# Nanobody variants against Protein enhancer of rudimentary

The target was Protein enhancer of rudimentary.

Target sequence: MSHTILLVQPGARPETRTYCDYESVNECMEGVCKIYEEHLKRRNPNTPTITYDISQLFDFIDTLIDISCLVYQKSTNTYAPYNKDWIKEKIYVLLRQAAFSPNA

Starting nanobody, numbered sequentially along the chain: QVQLVETGGGLVQPGGSLRLSCTASGFTFGDHAMRWVRQAPGKGLEWLSGILNRVPLATYADSVKGRFTISRDNAKNTLYLQMNSLQPDDTAVYFCAADSSRDGIGFFSIDGLDYWGQGTQVTVSS

Predicted structure:
């Protein structure tokens, strides 16, 4: 279990800063996805189902003034900071395809 | 018993559209990442698209990106594939599938898919 704190600044003003905490890195990455899902729901209130792909999500992440996270390191009993690029990579790993390496 | 039933296949002219549905029963649909896979005549299985269970994040094979859209409605236990700009090379049997695991591991892969439908035929001919 790697307690993870997500830090987000959506807009230029410092008062837009927020944080959420999660029990794991995977739950935190799902939390990032849910932030984008809520963004889409607000912009598309008449759409009963919402679907997006990874390029749309990453473009959205790039619109944020800042996004980072702190991940608990049990071996050192400290929190390690990770940036936007690391977050994107972990979301991609969550989606990772074993079969993008072709078995056929 | 786990069951996936695809519907919505048929004959369509090039440039046409079809919407496939896959109705699930016998497992907790909302706990599983879902995929569409096709098999053209005389070819192997081709993974087309997948969608996560907990968030509606999707991915597509390059061959269908921009033309096909996956979606799901967990309240109806139903997976969808909207197929636009269909071409003769899209002719295949289309399957919905999931692994028996409740995580998203193998999301882009046909390996480890344990739950399969019987498929629906899509034929694109001029």
């Amino acid at each position: 279990m790697s307690h993870t704190i997500l830090l987000v600044q959506p807009g230029a003003r410092p008062e837009t800063r927020t944080y959420c905490d999660y029990e794991s890195v995977n739950e935190c990455m799902e939390g990032v996805c849910k932030i984008y899902e809520e963004h889409l729901k607000r912009r598309n209130p008449n759409t009963p189902t919402i679907t997006y792909d990874i390029s749309q999500l990453f473009d959205f992440i790039d619109t944020l003034i800042d996004i980072s996270c702190l991940v608990y390191q049990k071996s050192t009993n400290t929190y390690a900071p990770y940036n936007k690029d690391w977050i994107k990579e972990k979301i991609y790993v969550l989606l990772r395809q074993a079969a993008f390496s072709p078995n056929a | 018993q786990v069951q996936l039933v695809e519907t919505g296949g048929g004959l369509v002219q090039p440039g046409g559209s079809l919407r496939l549905s896959c109705t699930a029963s016998g497992f907790t649909f909302g706990d599983h990442a879902m995929r569409w896979v096709r098999q053209a005549p005389g070819k192997g299985l081709e993974w087309l698209s997948g969608i996560l269970n907990r968030v509606p994040l999707a991915t597509y094979a390059d061959s269908v990106k921009g033309r096909f859209t996956i979606s799901r409605d967990n309240a109806k236990n139903t997976l969808y594939l909207q197929m636009n700009s269909l071409q003769p090379d899209d002719t295949a049997v289309y399957f919905c599938a999931a692994d028996s695991s409740r995580d998203g591991i193998g999301f882009f892969s046909i390996d480890g898919l344990d739950y399969w439908g019987q498929g629906t035929q899509v034929t694109v001919s001029s």

Every structure and every effect on binding described here came from computation, and none was measured in an experiment.

## Trial 1: I51->V and L52->F

Together, the CDR2 mutations I51->V and L52->F scored below the starting design, which remained the parent. The binder's I51 had only grazed target T51, while its L52 rested against target L95. The variant could not be placed reliably on the target, and this trial alone could not divide the loss between the mutations.

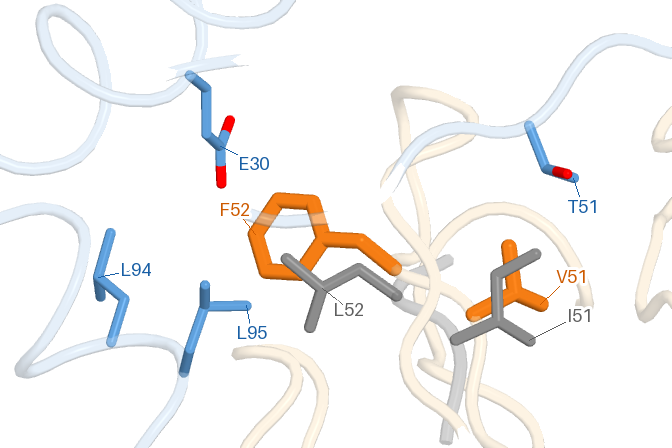
I51->V and L52->F near target E30, T51, L94 and L95, with old side chains in gray, new ones in orange and target residues in blue. Dashes in these pictures mark polar contacts in a single prediction; the text counts only contacts that most of the models share.

## Trial 2: R54->F

With R54->F in CDR2, the design scored below the parent. The arginine had lain against target E30 and formed a salt bridge with it, despite the nearby positive charge of target K34. Phenylalanine gave no dependable model, but the result suggested that the salt bridge was worth more than relief from that repulsion.

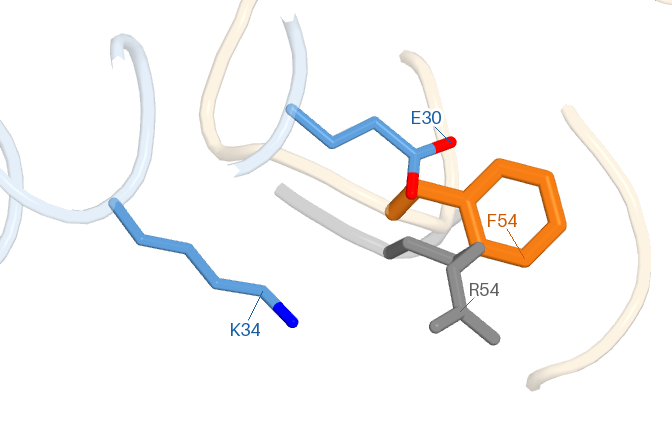
R54->F laid onto the parent's pose, beside target E30 and K34.

## Trial 3: L57->I

The CDR2 mutation L57->I scored below the parent. The binder's leucine had nestled among target Y52, D53, I54, L57 and L95, a largely hydrophobic patch where a loop met helices. The isoleucine variant's position was uncertain. Since isoleucine is just as greasy but branches closer to the backbone, shape probably mattered here.

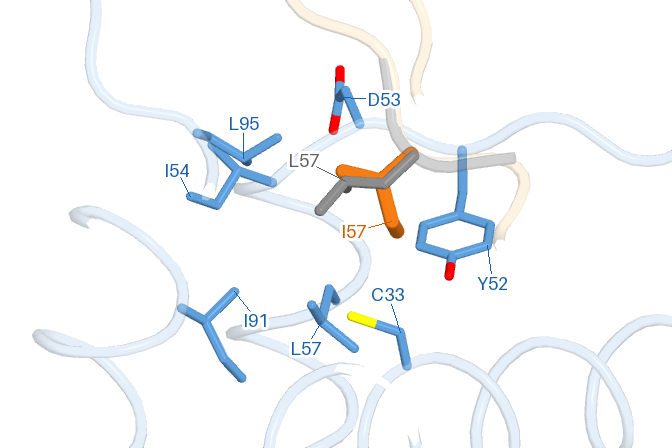
L57->I on the parent's pose, among target Y52, D53, I54, L57 and L95.

## Trial 4: L57->Q and D111->E

Pairing L57->Q in CDR2 with D111->E in CDR3 gave a design that scored below the parent. The binder's D111 had made no lasting contact with the target, so a polar amide in the leucine's hydrophobic site seemed the likelier cause. The mutations were not separated, however, and no trustworthy complex emerged.

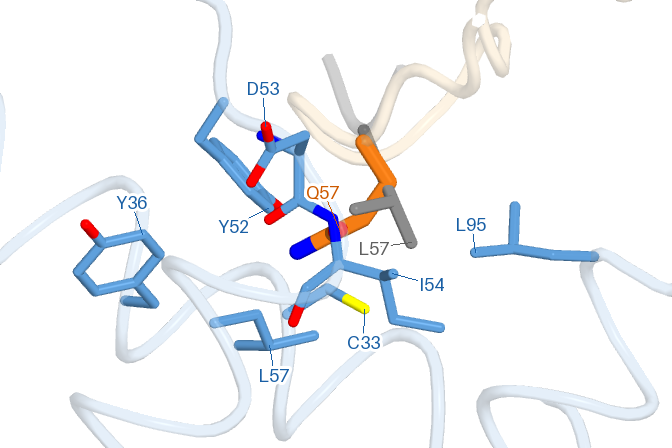
L57->Q overlaid on the parent's pose, with target Y52, I54, L57 and L95.

## Trial 5: F108->W

In CDR3, F108->W scored below the parent. The phenylalanine had leaned on target R96, in a helix. The larger indole may have been hard to accommodate there, although the model was too uncertain to show a clash.

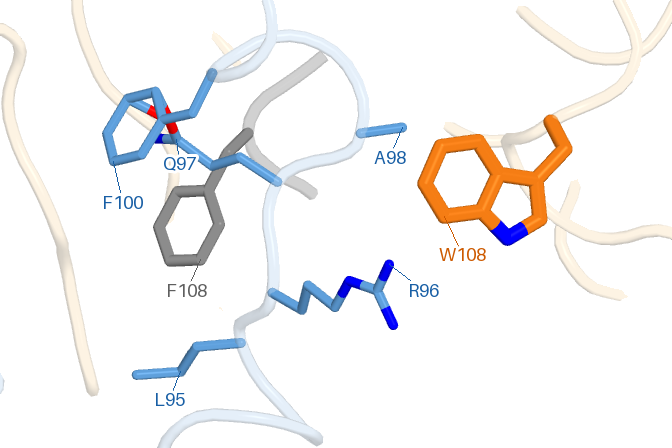
F108->W placed on the parent's pose, near target L95, R96, A98 and F100.

## Trial 6: L52->F

On its own, L52->F scored below the parent. The variant had no well-defined placement, but a rigid ring plausibly fitted against target L95 less well than leucine had. This mutation could therefore have accounted for the loss in trial 1, leaving the effect of I51->V unknown.

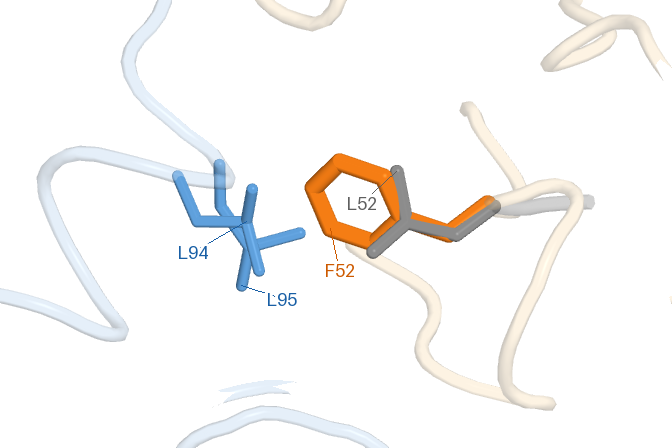
L52->F superimposed on the parent's pose, next to target L94 and L95.

## Trial 7: P56->Y

The CDR2 mutation P56->Y scored far above the parent and was carried forward. Proline had touched target E37, I50 and Y52, with a main-chain hydrogen bond to Y52. Tyrosine kept that bond and the packing against I50, and added a backbone hydrogen bond to E37.

The nanobody also shifted, bringing framework S71 against target T51 and framework D73 against target T49. Proline restricts the backbone and has no amide hydrogen, so replacing it may have let CDR2 settle better, with the tyrosine ring supplying packing of its own.

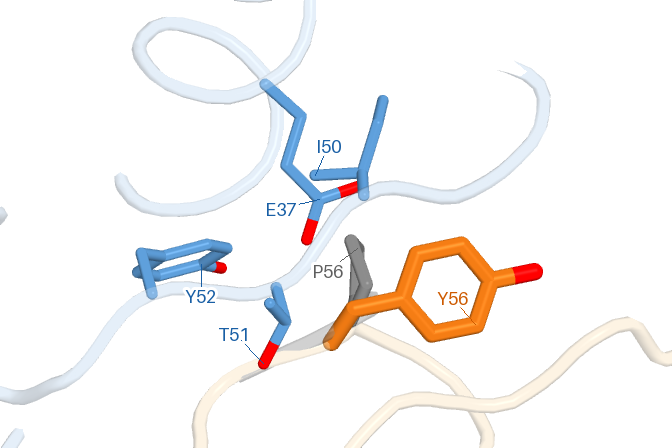
P56->Y with target E37, I50, T51 and Y52.

## Trial 8: L57->N

Against the new parent, L57->N scored far below. In the shifted pose, the leucine had still packed against target Y52, D53, I54 and L95. Asparagine yielded no reliable complex and, being small and polar, was probably a poor match for that hydrophobic surface.

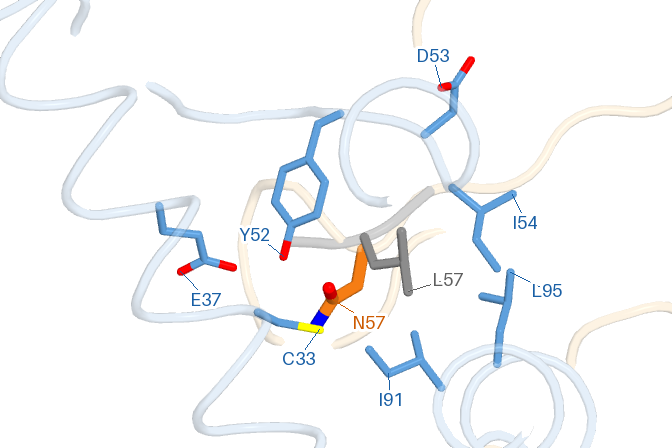
L57->N laid onto the parent's pose, among target Y52, D53, I54 and L95.

## Trial 9: L57->W

The L57->W variant scored far below the parent. Its binding mode was unresolved, but tryptophan offers ample hydrophobic surface, so greasiness alone seemed insufficient. The space between target Y52, I54 and L95 probably suited leucine's size and shape.

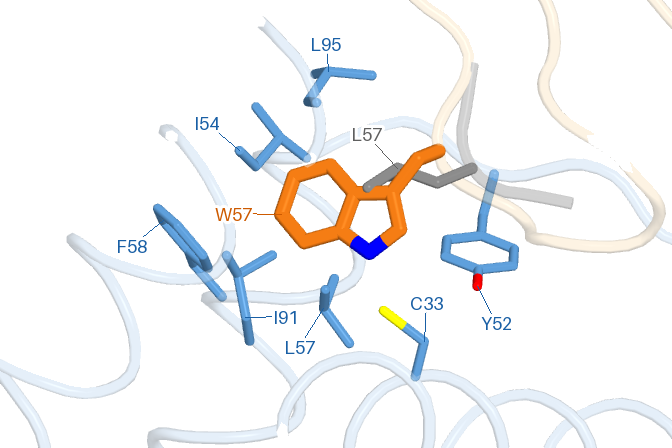
L57->W on the parent's pose, surrounded by target Y52, I54, L57, F58 and L95.

## Trial 10: N53->R

Introducing N53->R in CDR2 left the design scoring far below the parent. The asparagine had touched target F100, whereas arginine formed a salt bridge with target E30, and the pose moved. Binder V55 and Y56 gained packing on target E37, and Y56 also on target Y52, but binder L52 left target A98 and binder R54 no longer packed against E30. The new arginine may have competed with R54 for the same glutamate.

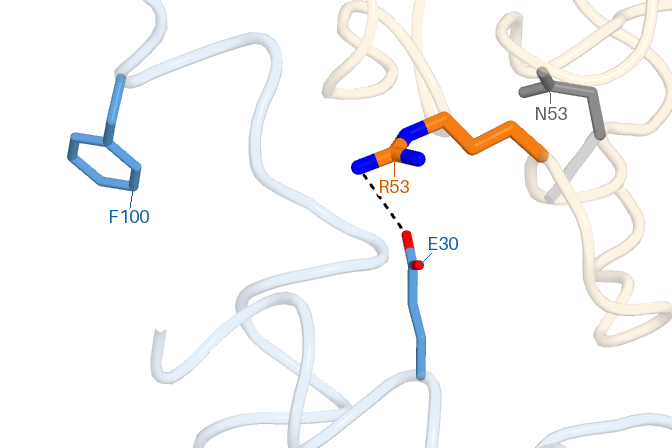
N53->R with target E30 and F100.

## Trial 11: F108->V

F108->V scored about level with the parent and was not kept. Phenylalanine had lain against target L95 and R96, while valine made no consistent contact. The pose shifted, and binder F107 also lost its packing on L95. That these losses cost so little suggested that aromatic packing by this part of CDR3 contributed only modestly to predicted binding.

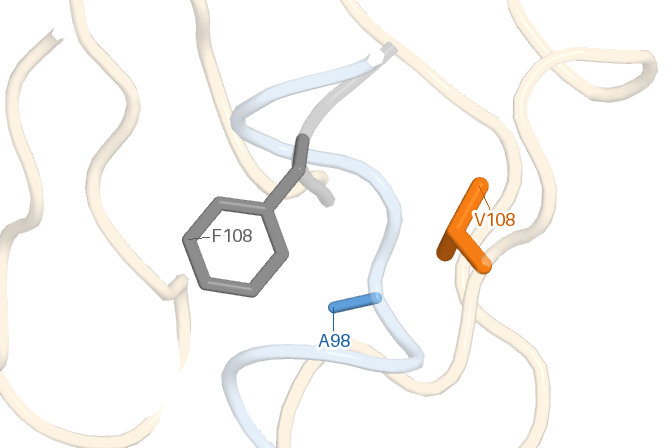
F108->V near target A98, with the old binder laid onto the new pose.

## Trial 12: F107->L

The variant with F107->L in CDR3 scored above the parent and replaced it. Phenylalanine had packed against target L95 and A98, whereas leucine made a hydrogen bond from its main chain to that of L95. Binder L52 lost its contact with A98. The smaller side chain perhaps let the backbones approach closely enough to outweigh the lost packing.

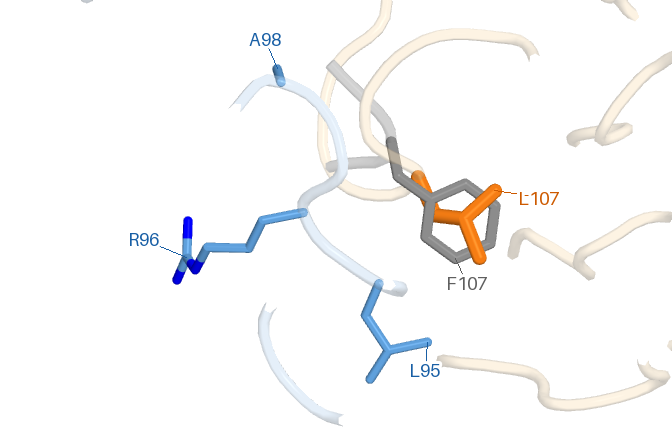
F107->L beside target L95, R96 and A98.

## Trial 13: V55->H

In CDR2, V55->H scored far below the parent. Valine had sat against the target helix bearing E30, C33 and K34. No convincing arrangement was found for histidine, whose larger, more polar ring was presumably ill suited to that close fit.

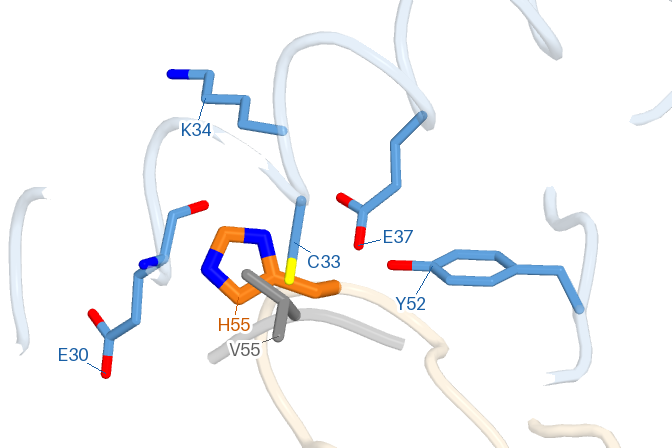
V55->H with target E30, C33, K34, E37 and Y52.

## Trial 14: L57->Y

The design carrying L57->Y scored far below the parent. Leucine's packing against target Y52, D53, I54 and L95 gave way to a complex too uncertain to interpret. Tyrosine added both bulk and a polar hydroxyl, and like the earlier substitutions it pointed to a site selective for leucine.

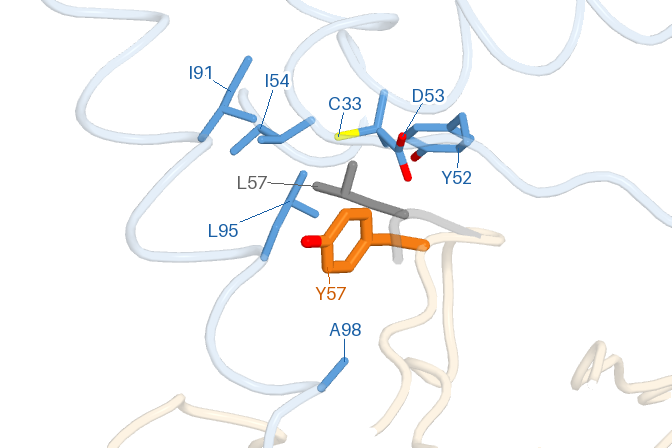
L57->Y among target Y52, D53, I54, I91 and L95.

## Trial 15: T59->M

T59->M, in CDR2, scored far below the parent. Threonine had touched target L95. Methionine kept that contact and reached target I54 as well, while binder Y60 gained packing against target D53. These added contacts did not explain the drop.

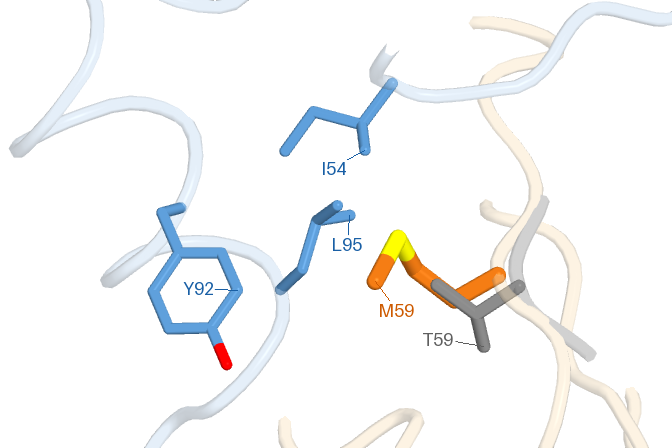
T59->M near target I54, Y92 and L95.

## Trial 16: R102->Y and F108->E

Combined, the CDR3 mutations R102->Y and F108->E scored above the parent, and both were carried forward. Neither arginine nor tyrosine at position 102 held a steady contact with the target. At 108, glutamate gave up phenylalanine's packing on target L95, but stayed against target R96 and formed a salt bridge with it. Charge pairing was an attractive explanation, though neither mutation was tested alone and so neither could be credited separately.

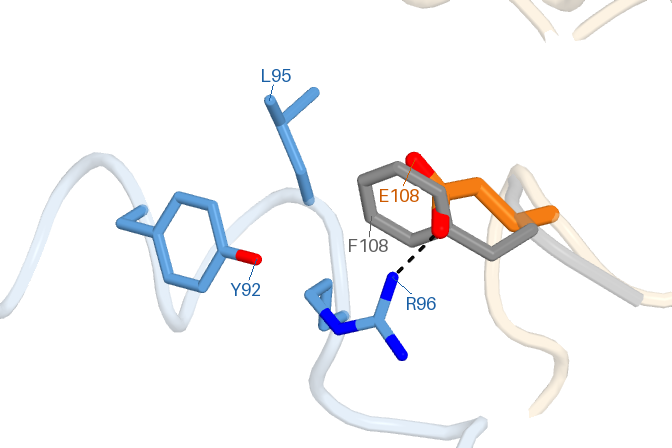
F108->E with target Y92, L95 and R96.

## Trial 17: Y56->H

With Y56->H, the nanobody scored below the parent. Histidine retained the backbone hydrogen bond to target E37 but lost the packing on target I50 and the main-chain bond to target Y52. Removing proline was thus probably only part of the gain in trial 7, with tyrosine's larger ring helping to hold CDR2 against the target loop.

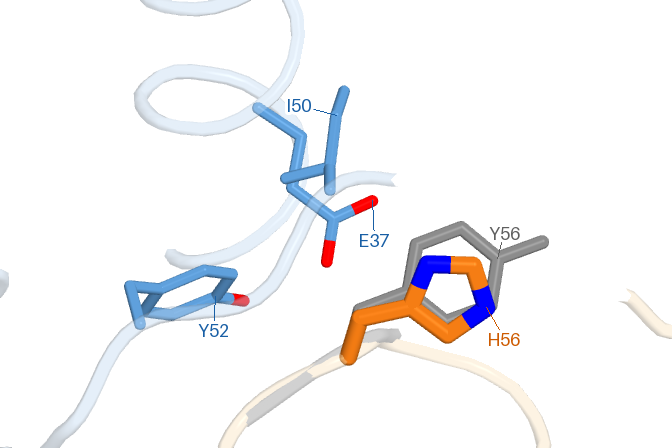
Y56->H beside target E37, I50 and Y52.

## Trial 18: A58->I

The CDR2 mutation A58->I scored far below the parent. Alanine had been hydrogen-bonded to target Y52, backbone to backbone. The variant could not be positioned with confidence, but a bulky, beta-branched side chain may have obstructed that close approach.

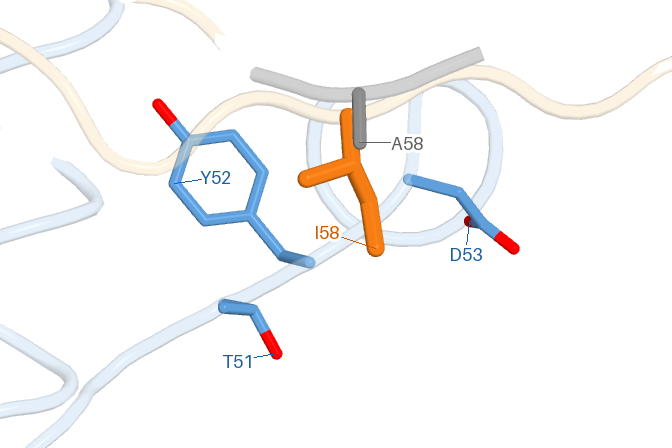
A58->I near target T51, Y52 and D53.

## The best design and what the target favored

The best design came from trial 16. It carried P56->Y, R102->Y, F107->L and F108->E, scored far above the start, and had a confidently predicted interface.

Final sequence: QVQLVETGGGLVQPGGSLRLSCTASGFTFGDHAMRWVRQAPGKGLEWLSGILNRVYLATYADSVKGRFTISRDNAKNTLYLQMNSLQPDDTAVYFCAADSSYDGIGLESIDGLDYWGQGTQVTVSS

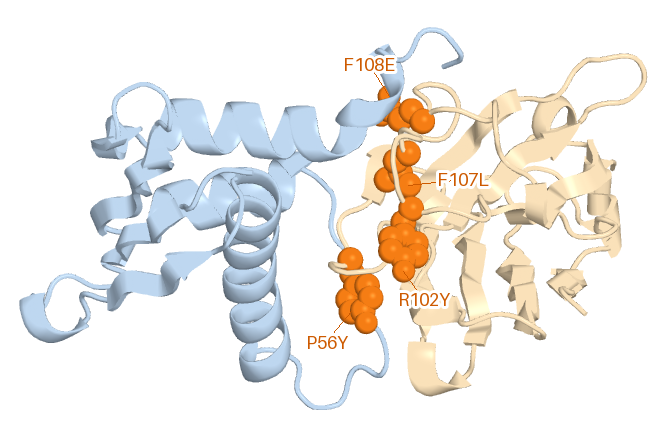
The whole final complex, with the target in pale blue, the binder in pale orange and side chains that differ from the start as orange spheres.

The predictions favored a binder whose CDR2 lay closely along the target loop from T49 to D53. Binder Y56 and A58 paired with the backbone of target Y52, supported by framework I70 and S71 at target T51 and framework D73 at target T49. Tyrosine was preferred to proline or histidine at 56, and alanine to isoleucine at 58. Between them, leucine at 57 suited the hydrophobic patch better than any polar, aromatic or differently branched replacement tried.

Around that core, the models favored leucine at 52 against target L95, arginine at 54 paired with target E30, and compact valine at 55 against the same helix as E30. In CDR3 they preferred leucine at 107, which in the final model both packed against and hydrogen-bonded to target L95. Glutamate at 108, facing target R96, was favored at least in combination with tyrosine at 102.

The changes to avoid, by these predictions, were larger side chains at binder positions 52, 55, 58 and 59, tryptophan at 108, loss of the arginine at 54 and a second arginine at 53. An added contact or salt bridge did not by itself mean better predicted binding.